The target is a bacterial Cupin 2 conserved barrel domain-containing protein.

Target sequence: MREQKENMPVAMEQPGFKLLSPGAWGGMVVEYCECTERIDLGPMMEGLPDDKCPCPHWGYMLKGALHLQYADGTEEVIKDGDLYYMPEGHTGWFEPRSAMIIFSPEAEQKVVAEHIAKKMQG

Starting nanobody, numbered sequentially along its chain: EVQLVESGGGLVQPGGSLRLSCTTSTSIRSFSLLGWYRQAPGKQRELVASIGFYGVTEYADSMKGRFTISRDNARNTVFLEMNNLTTEDTAVYYCNAKRNIFKSPIEDYWGQGTQVTVSS

Here is the predicted structure of the unmutated complex.
Amino acid sequence: MREQKENMPVAMEQPGFKLLSPGAWGGMVVEYCECTERIDLGPMMEGLPDDKCPCPHWGYMLKGALHLQYADGTEEVIKDGDLYYMPEGHTGWFEPRSAMIIFSPEAEQKVVAEHIAKKMQG
Amino acid sequence: EVQLVESGGGLVQPGGSLRLSCTTSTSIRSFSLLGWYRQAPGKQRELVASIGFYGVTEYADSMKGRFTISRDNARNTVFLEMNNLTTEDTAVYYCNAKRNIFKSPIEDYWGQGTQVTVSS
Repeated sequence: MREQKENMPVAMEQPGFKLLSPGAWGGMVVEYCECTERIDLGPMMEGLPDDKCPCPHWGYMLKGALHLQYADGTEEVIKDGDLYYMPEGHTGWFEPRSAMIIFSPEAEQKVVAEHIAKKMQG
Repeated sequence: EVQLVESGGGLVQPGGSLRLSCTTSTSIRSFSLLGWYRQAPGKQRELVASIGFYGVTEYADSMKGRFTISRDNARNTVFLEMNNLTTEDTAVYYCNAKRNIFKSPIEDYWGQGTQVTVSS
């Protein structure tokens, strides 16, 4: 199965940030993420273990860069042209004008989605 | 400006059903969380149901199995299907939408409410 970017459902669209997803394929949530401004991941991670994302990600950085900090204090920059594996225990921020393809295990992604929903309820 | 417009409220007999609708003035996909809350006379506003951007739902315990939240992205509408209604379900029902998960404070939008009255 396959999909073109222009045909992907919009999962979320906010000022400066867009997330496209056809859902889960073969147990992996498939996402296309793009931003026009700097996006900080820290606020939505608060309350997770170590205030970091417990969901691992695999994918490809299409444009820009993502700056990561891991629970053990190590840092990484995923930049355009990188294939990547992003283990659990990360937080970070996107540079302006970034885009990436993300594959995430459905069960772990659901944990993060439930956390974000509860955090938004207040 | 974001506006939420509820409809579908009214008078219904015990055991009856209603379907509430909430239409958003902007794309429903711009919201990270959509929900229904209710407020009965003399009580605090309480969560009824919510639905997240990946379809993650939450229901208050007393509503499980009787109420269903769903969304129609093409029509910019969120629904609450209410079945087996009792007089305890009499309240004003409010649509809620939240966004900007990357910023503080989270944007929080409310409709004007729609009255549901369950009486014999």

All structures and effects on binding described here are computational predictions, not measurements.

## Position 102

Phe102Tyr, in the binder's CDR3, is predicted to weaken binding. The original phenylalanine lies against the target's Phe17, Ile39 and Met44, a hydrophobic patch that may have little room for an added hydroxyl. The variant cannot be placed on the target with confidence, so that explanation is tentative. The starting design remains the running best.

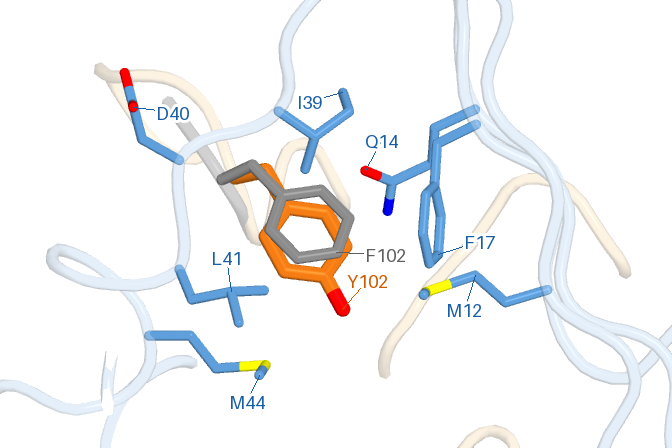
Phe102Tyr near the target's Phe17, Ile39 and Met44, with the old side chain gray, the new one orange and target residues blue. Throughout, dashed lines are the polar contacts of just the one model drawn; the discussion ignores those that don't recur across predictions.

## Position 101

With Ile101Met, also in CDR3, predicted affinity rises. Isoleucine touches the target's Met12, Met44, Ile116 and Met120, and its backbone hydrogen-bonds to Gln14. Methionine keeps the methionine neighbors but loses Ile116 and that bond, so the local contacts do not explain the gain. Its flexible chain may let the binder settle differently, since binder Phe53 now reaches target Ala11 and binder Glu58 rests against target Lys118. This variant becomes the running best.

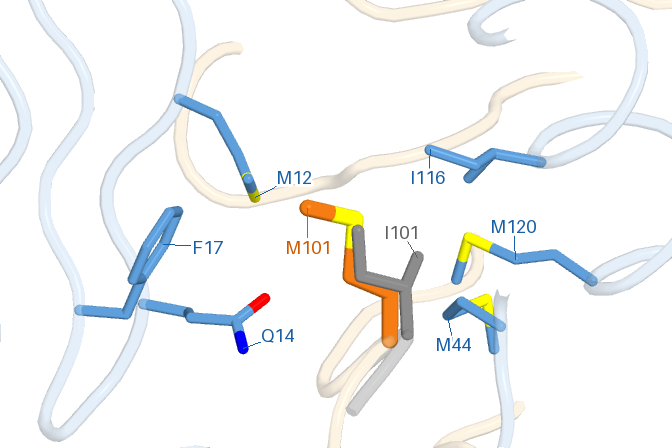
Ile101Met among the target's Met12, Met44, Ile116 and Met120.

## Position 58

The CDR2 mutation Glu58Ile is predicted to improve binding and is carried forward. Glutamate forms a salt bridge with the target's Lys118 and a hydrogen bond with Gln121. Isoleucine trades these for packing against Ala117 and Lys118. Exposed salt bridges often contribute little because water competes for both charges, so covering this helix with a nonpolar group may be worth more. The binder's Leu47 and Val56 also gain contacts with the helix, although its Met101 slips away from target Met44.

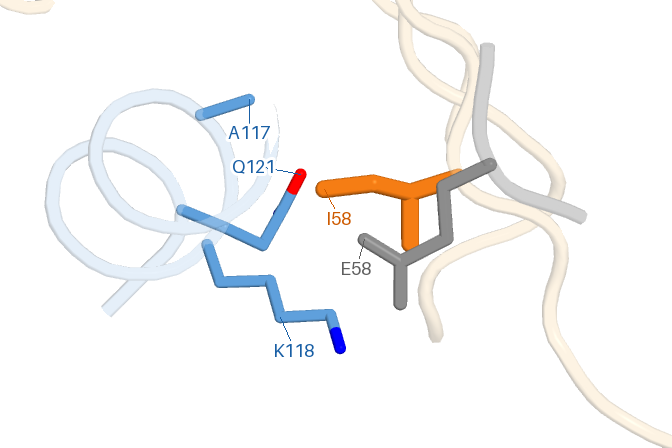
Glu58Ile beside the target's Ala117, Lys118 and Gln121.

## Positions 29 and 31

Made together in CDR1, Arg29Thr and Phe31Ser rank far worse than the running best, and both are dropped. Arg29 rests on the target's Val10, hydrogen-bonds to its backbone, and pairs backbone to backbone with Glu13. Thr29 holds no lasting contact. Phe31 only grazes target Met12, whereas Ser31 lies against Glu13. Losing the attachment at position 29 is a plausible cause, but Phe31 could also support the loop's shape, and this variant cannot separate the two.

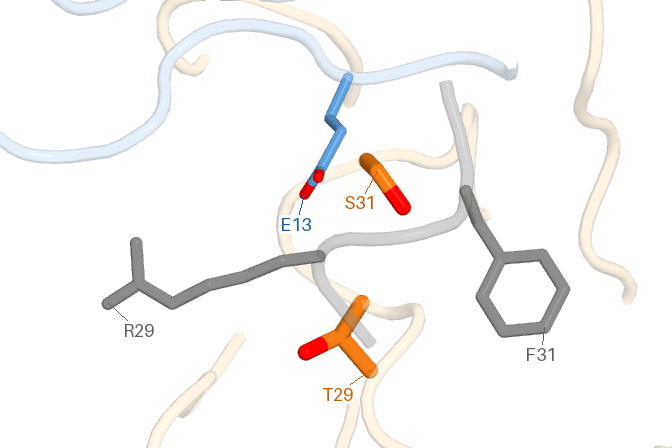
Arg29Thr and Phe31Ser near the target's Glu13, with the old binder laid onto the new pose.

## Positions 29 and 32

Arg29Ser with Ser32Ala, another CDR1 pair, ranks better and becomes the running best. Ser29 keeps arginine's contacts with the target's Val10 and Glu13, so these do not require a long, charged side chain. Ala32 sits against target Met120 as serine does, but offers it a wholly nonpolar surface. Elsewhere, the backbone of binder Ser30 gains a hydrogen bond to target Gln14, and binder Phe53 shifts from Ala11 toward the target's Ala113 and Ile116. The credit belongs to the pair, as neither mutation is tested alone.

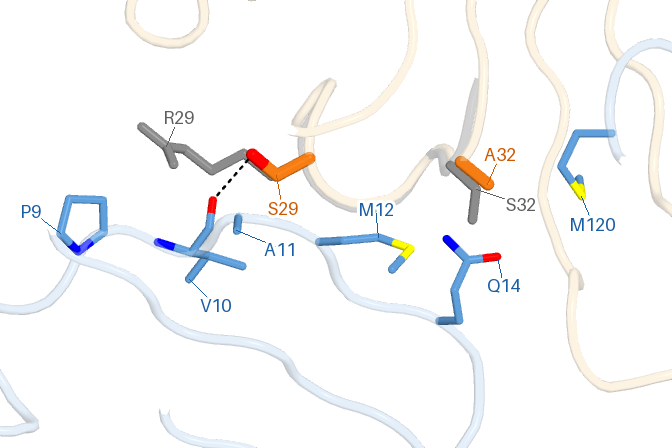
Arg29Ser and Ser32Ala with the target's Val10, Gln14 and Met120.

## Position 53

Phe53Val, in CDR2, leaves predicted affinity about the same. Phenylalanine spans the target's strand residues Met12 and Leu19 and helix residues Ala113 and Ile116, while valine reaches only Ala11. The contacts do not explain why losing so much packing costs so little. The running best keeps Phe53.

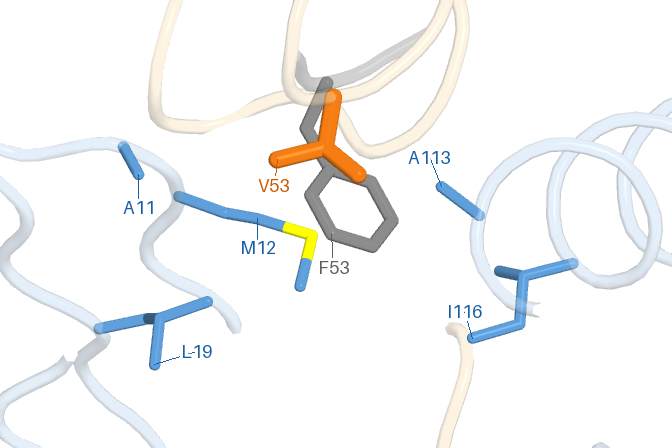
Phe53Val amid the target's Ala11, Met12, Leu19, Ala113 and Ile116.

## Position 33

Predicted affinity falls with the CDR1 mutation Leu33Ala, which is not kept. Leucine covers Ala117, Met120 and Gln121 on the target's helix, but alanine just brushes Met120 and Gln121. Binder Ser29 also loses its hydrogen bond to target Val10. A methyl group is probably too short to fill the space against the helix.

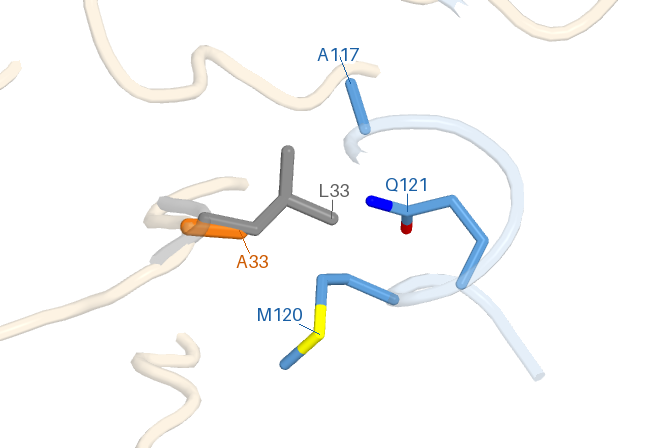
Leu33Ala facing the target's Ala117, Met120 and Gln121.

## Position 50

Ser50Asp, in CDR2, makes no real difference to predicted binding. Aspartate preserves serine's hydrogen bond to the target's Gln121 and adds packing against it. However, the binder's framework residues Tyr37 and Leu47 lose their own contacts with that glutamine, so gains and losses may cancel. Ser50 stays.

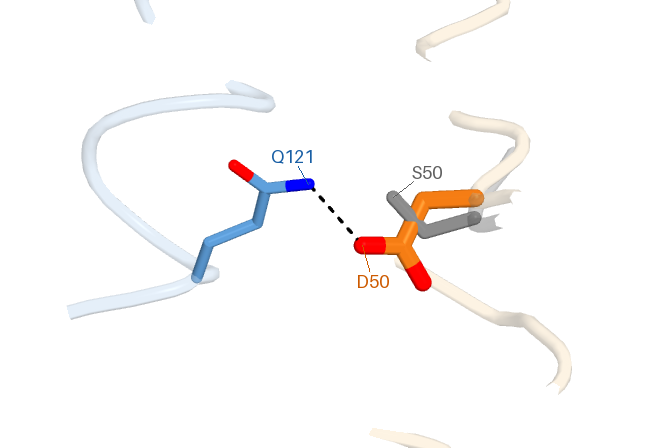
Ser50Asp next to the target's Gln121.

## Position 53

Phe53Arg is predicted to impair binding severely and is discarded. Phenylalanine sits among the target's nonpolar Met12, Leu19, Ala113 and Ile116, while the arginine variant yields no reliable bound structure. Because valine is tolerated, losing the ring is unlikely to be the whole cause. The cost of burying a long, charged side chain is a likelier reason.

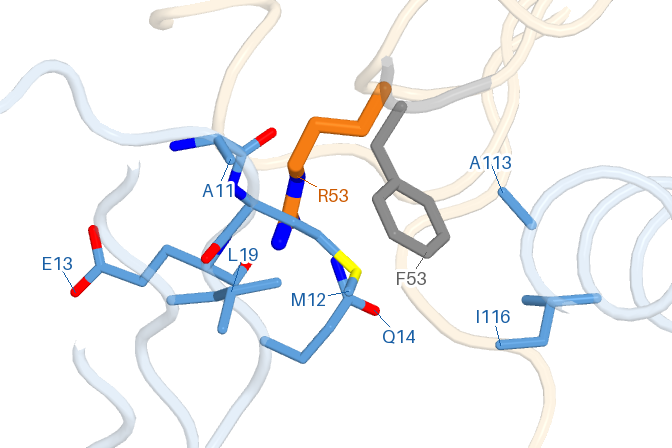
Phe53Arg near the target's Met12, Leu19, Ala113 and Ile116, with the variant laid onto the earlier design's pose.

## Position 54

The Tyr54Trp variant, altered in CDR2, ranks worse than the running best. Tyrosine lies across the target's Ala11, Ser21, Val29 and Glu31, and hydrogen-bonds to Glu31. Tryptophan still touches Glu31 but loses the bond, leaning instead toward Leu19, Gln109 and Ala113. The binder's Tyr37 and Phe53 also lose contacts. The larger ring apparently cannot reproduce tyrosine's combination of fit and hydrogen bonding, and Tyr54 is retained.

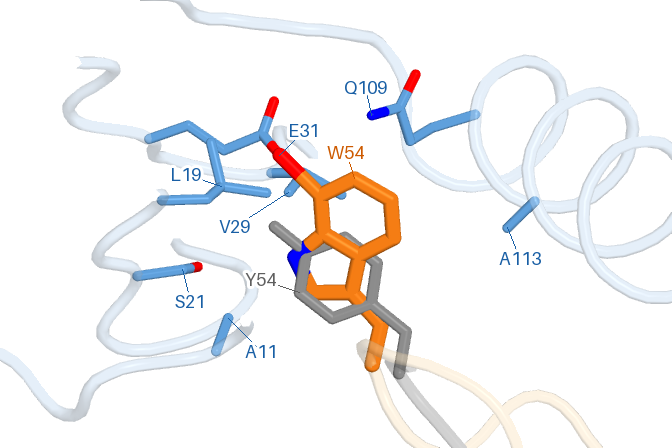
Tyr54Trp with the target's Ala11, Leu19, Ser21, Val29, Glu31, Gln109 and Ala113.

## Position 53

With Phe53Tyr, predicted affinity is essentially unchanged. Tyrosine meets the same target residues as phenylalanine: Met12, Leu19, Ala113 and Ile116. The site seems to accommodate a neutral hydroxyl without rewarding it, and the running best stands.

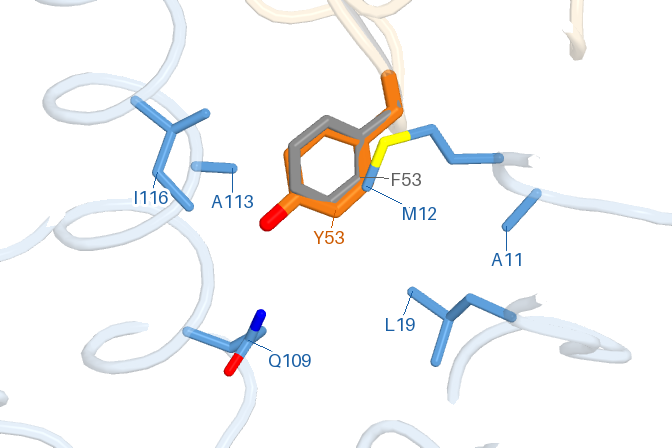
Phe53Tyr between the target's Met12, Leu19, Ala113 and Ile116.

## Position 30

The CDR1 variant Ser30Lys ranks about level with the running best and is not adopted. The hydrogen bond to the target's Gln14 comes from the binder's backbone and survives the swap. Lysine also lies against target Glu13, but without a salt bridge. Any benefit may be offset as binder Ser29 loses its hydrogen bond to target Val10 and binder Phe53 parts from target Leu19.

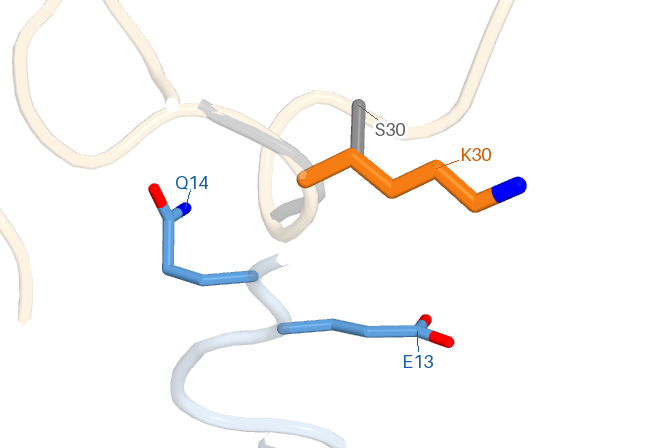
Ser30Lys alongside the target's Glu13 and Gln14.

## Position 98

Predicted affinity falls sharply with Lys98Ser in CDR3, so Lys98 stays. Lysine packs against the target's Met120 and Gln121 with no salt bridge, suggesting that its long hydrocarbon stem matters. Serine would lack that reach. The variant's placement on the target is uncertain, however, and a disturbed CDR3 shape is also possible.

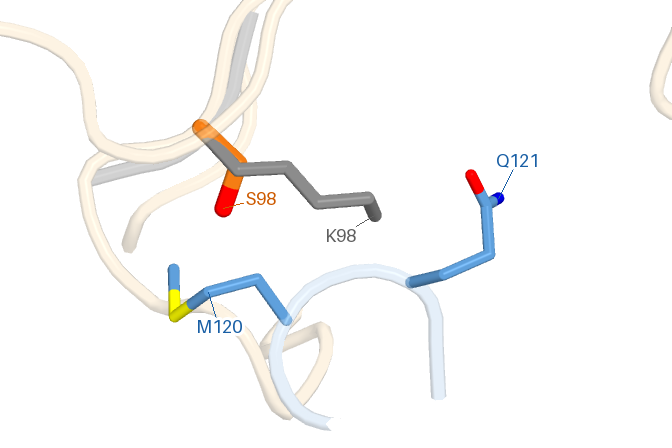
Lys98Ser near the target's Met120 and Gln121, with the variant laid onto the earlier design's pose.

## Position 102

Phe102Ala is predicted to weaken binding greatly and is set aside. In the running best, the ring nestles against the target's Gln14, Phe17 and Ile39, whereas alanine merely skims Pro43. The binder's Met101 and Phe53 lose some packing too. Together with the tyrosine variant, this suggests a site that needs a large side chain with a nonpolar tip.

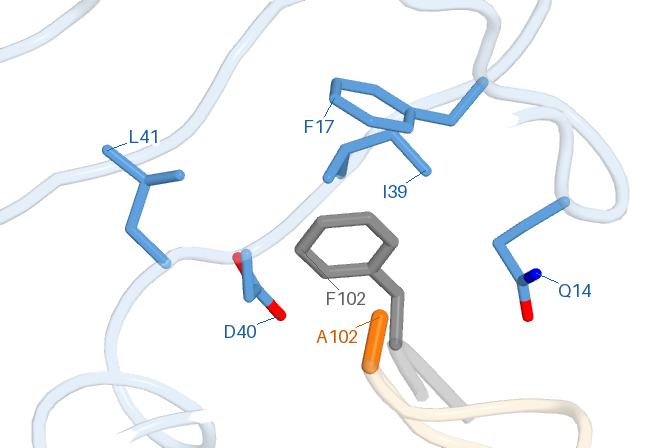
Phe102Ala beside the target's Gln14, Phe17 and Ile39.

## Positions 56 and 101

Val56Met in CDR2, combined with Met101Ile in CDR3, ranks far worse, leaving the running best unchanged. Met56 keeps valine's contacts with the target's Ala113 and Glu114 and adds Lys110. Methionine at 101, which by now touches target Met44 and Ile116 and bonds to Gln14 through its backbone, gives way to an isoleucine that misses Ile116. Binder Phe53 also loses target Leu19. The result agrees with the earlier preference for Met101, but these modest shifts do not explain its size, and Met56 may contribute.

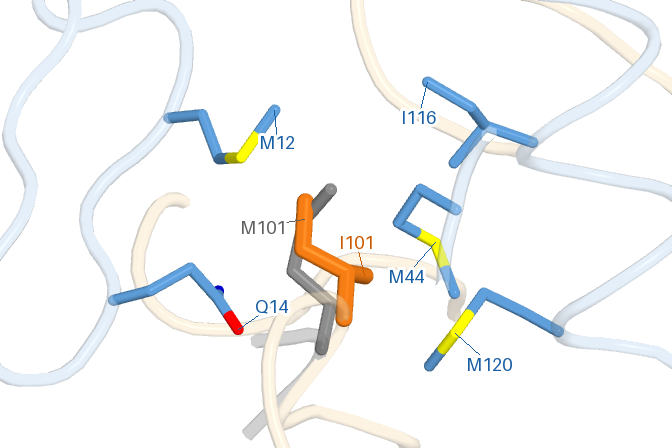
Met101Ile among the target's Met12, Gln14, Met44, Ile116 and Met120.

## What the predictions favor

The best design carries Arg29Ser, Ser32Ala, Glu58Ile and Ile101Met. It ranks far better than the start, and its interface is predicted with confidence.

Final sequence: EVQLVESGGGLVQPGGSLRLSCTTSTSISSFALLGWYRQAPGKQRELVASIGFYGVTIYADSMKGRFTISRDNARNTVFLEMNNLTTEDTAVYYCNAKRNMFKSPIEDYWGQGTQVTVSS

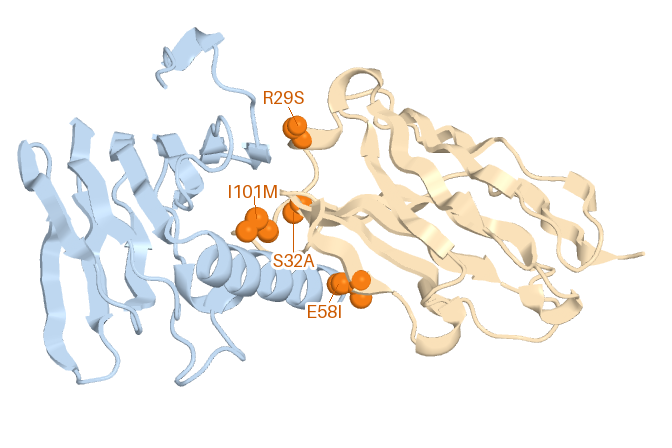
The whole final complex, with the target pale blue, the binder pale orange and side chains that differ from the start as orange spheres.

Along the target's helix from Ala113 to Gln121, the predictions favor nonpolar coverage: leucine at binder position 33, isoleucine at 58 and the long stem of lysine at 98. Binder Tyr37 and Ser50 supply hydrogen bonds to target Gln121.

In CDR3, they favor flexible methionine at 101, between the target's Met12, Met44, Ile116 and Met120, and phenylalanine at 102, against Phe17 and Ile39. Binder Lys103 forms a salt bridge with target Glu37, though its value is untested.

The target's stretch from Val10 to Gln14 is held largely through backbone hydrogen bonds, and the binder's small Ser29 and Ala32 are favored as a pair. Binder position 54 prefers tyrosine, bonded to target Glu31, while 53 accepts uncharged phenylalanine, tyrosine or valine.

The predictions argue against shrinking binder residues 33, 98 or 102, and against arginine at 53, tryptophan at 54 or tyrosine at 102. They also disfavor Thr29 combined with Ser31, and Met56 combined with Ile101.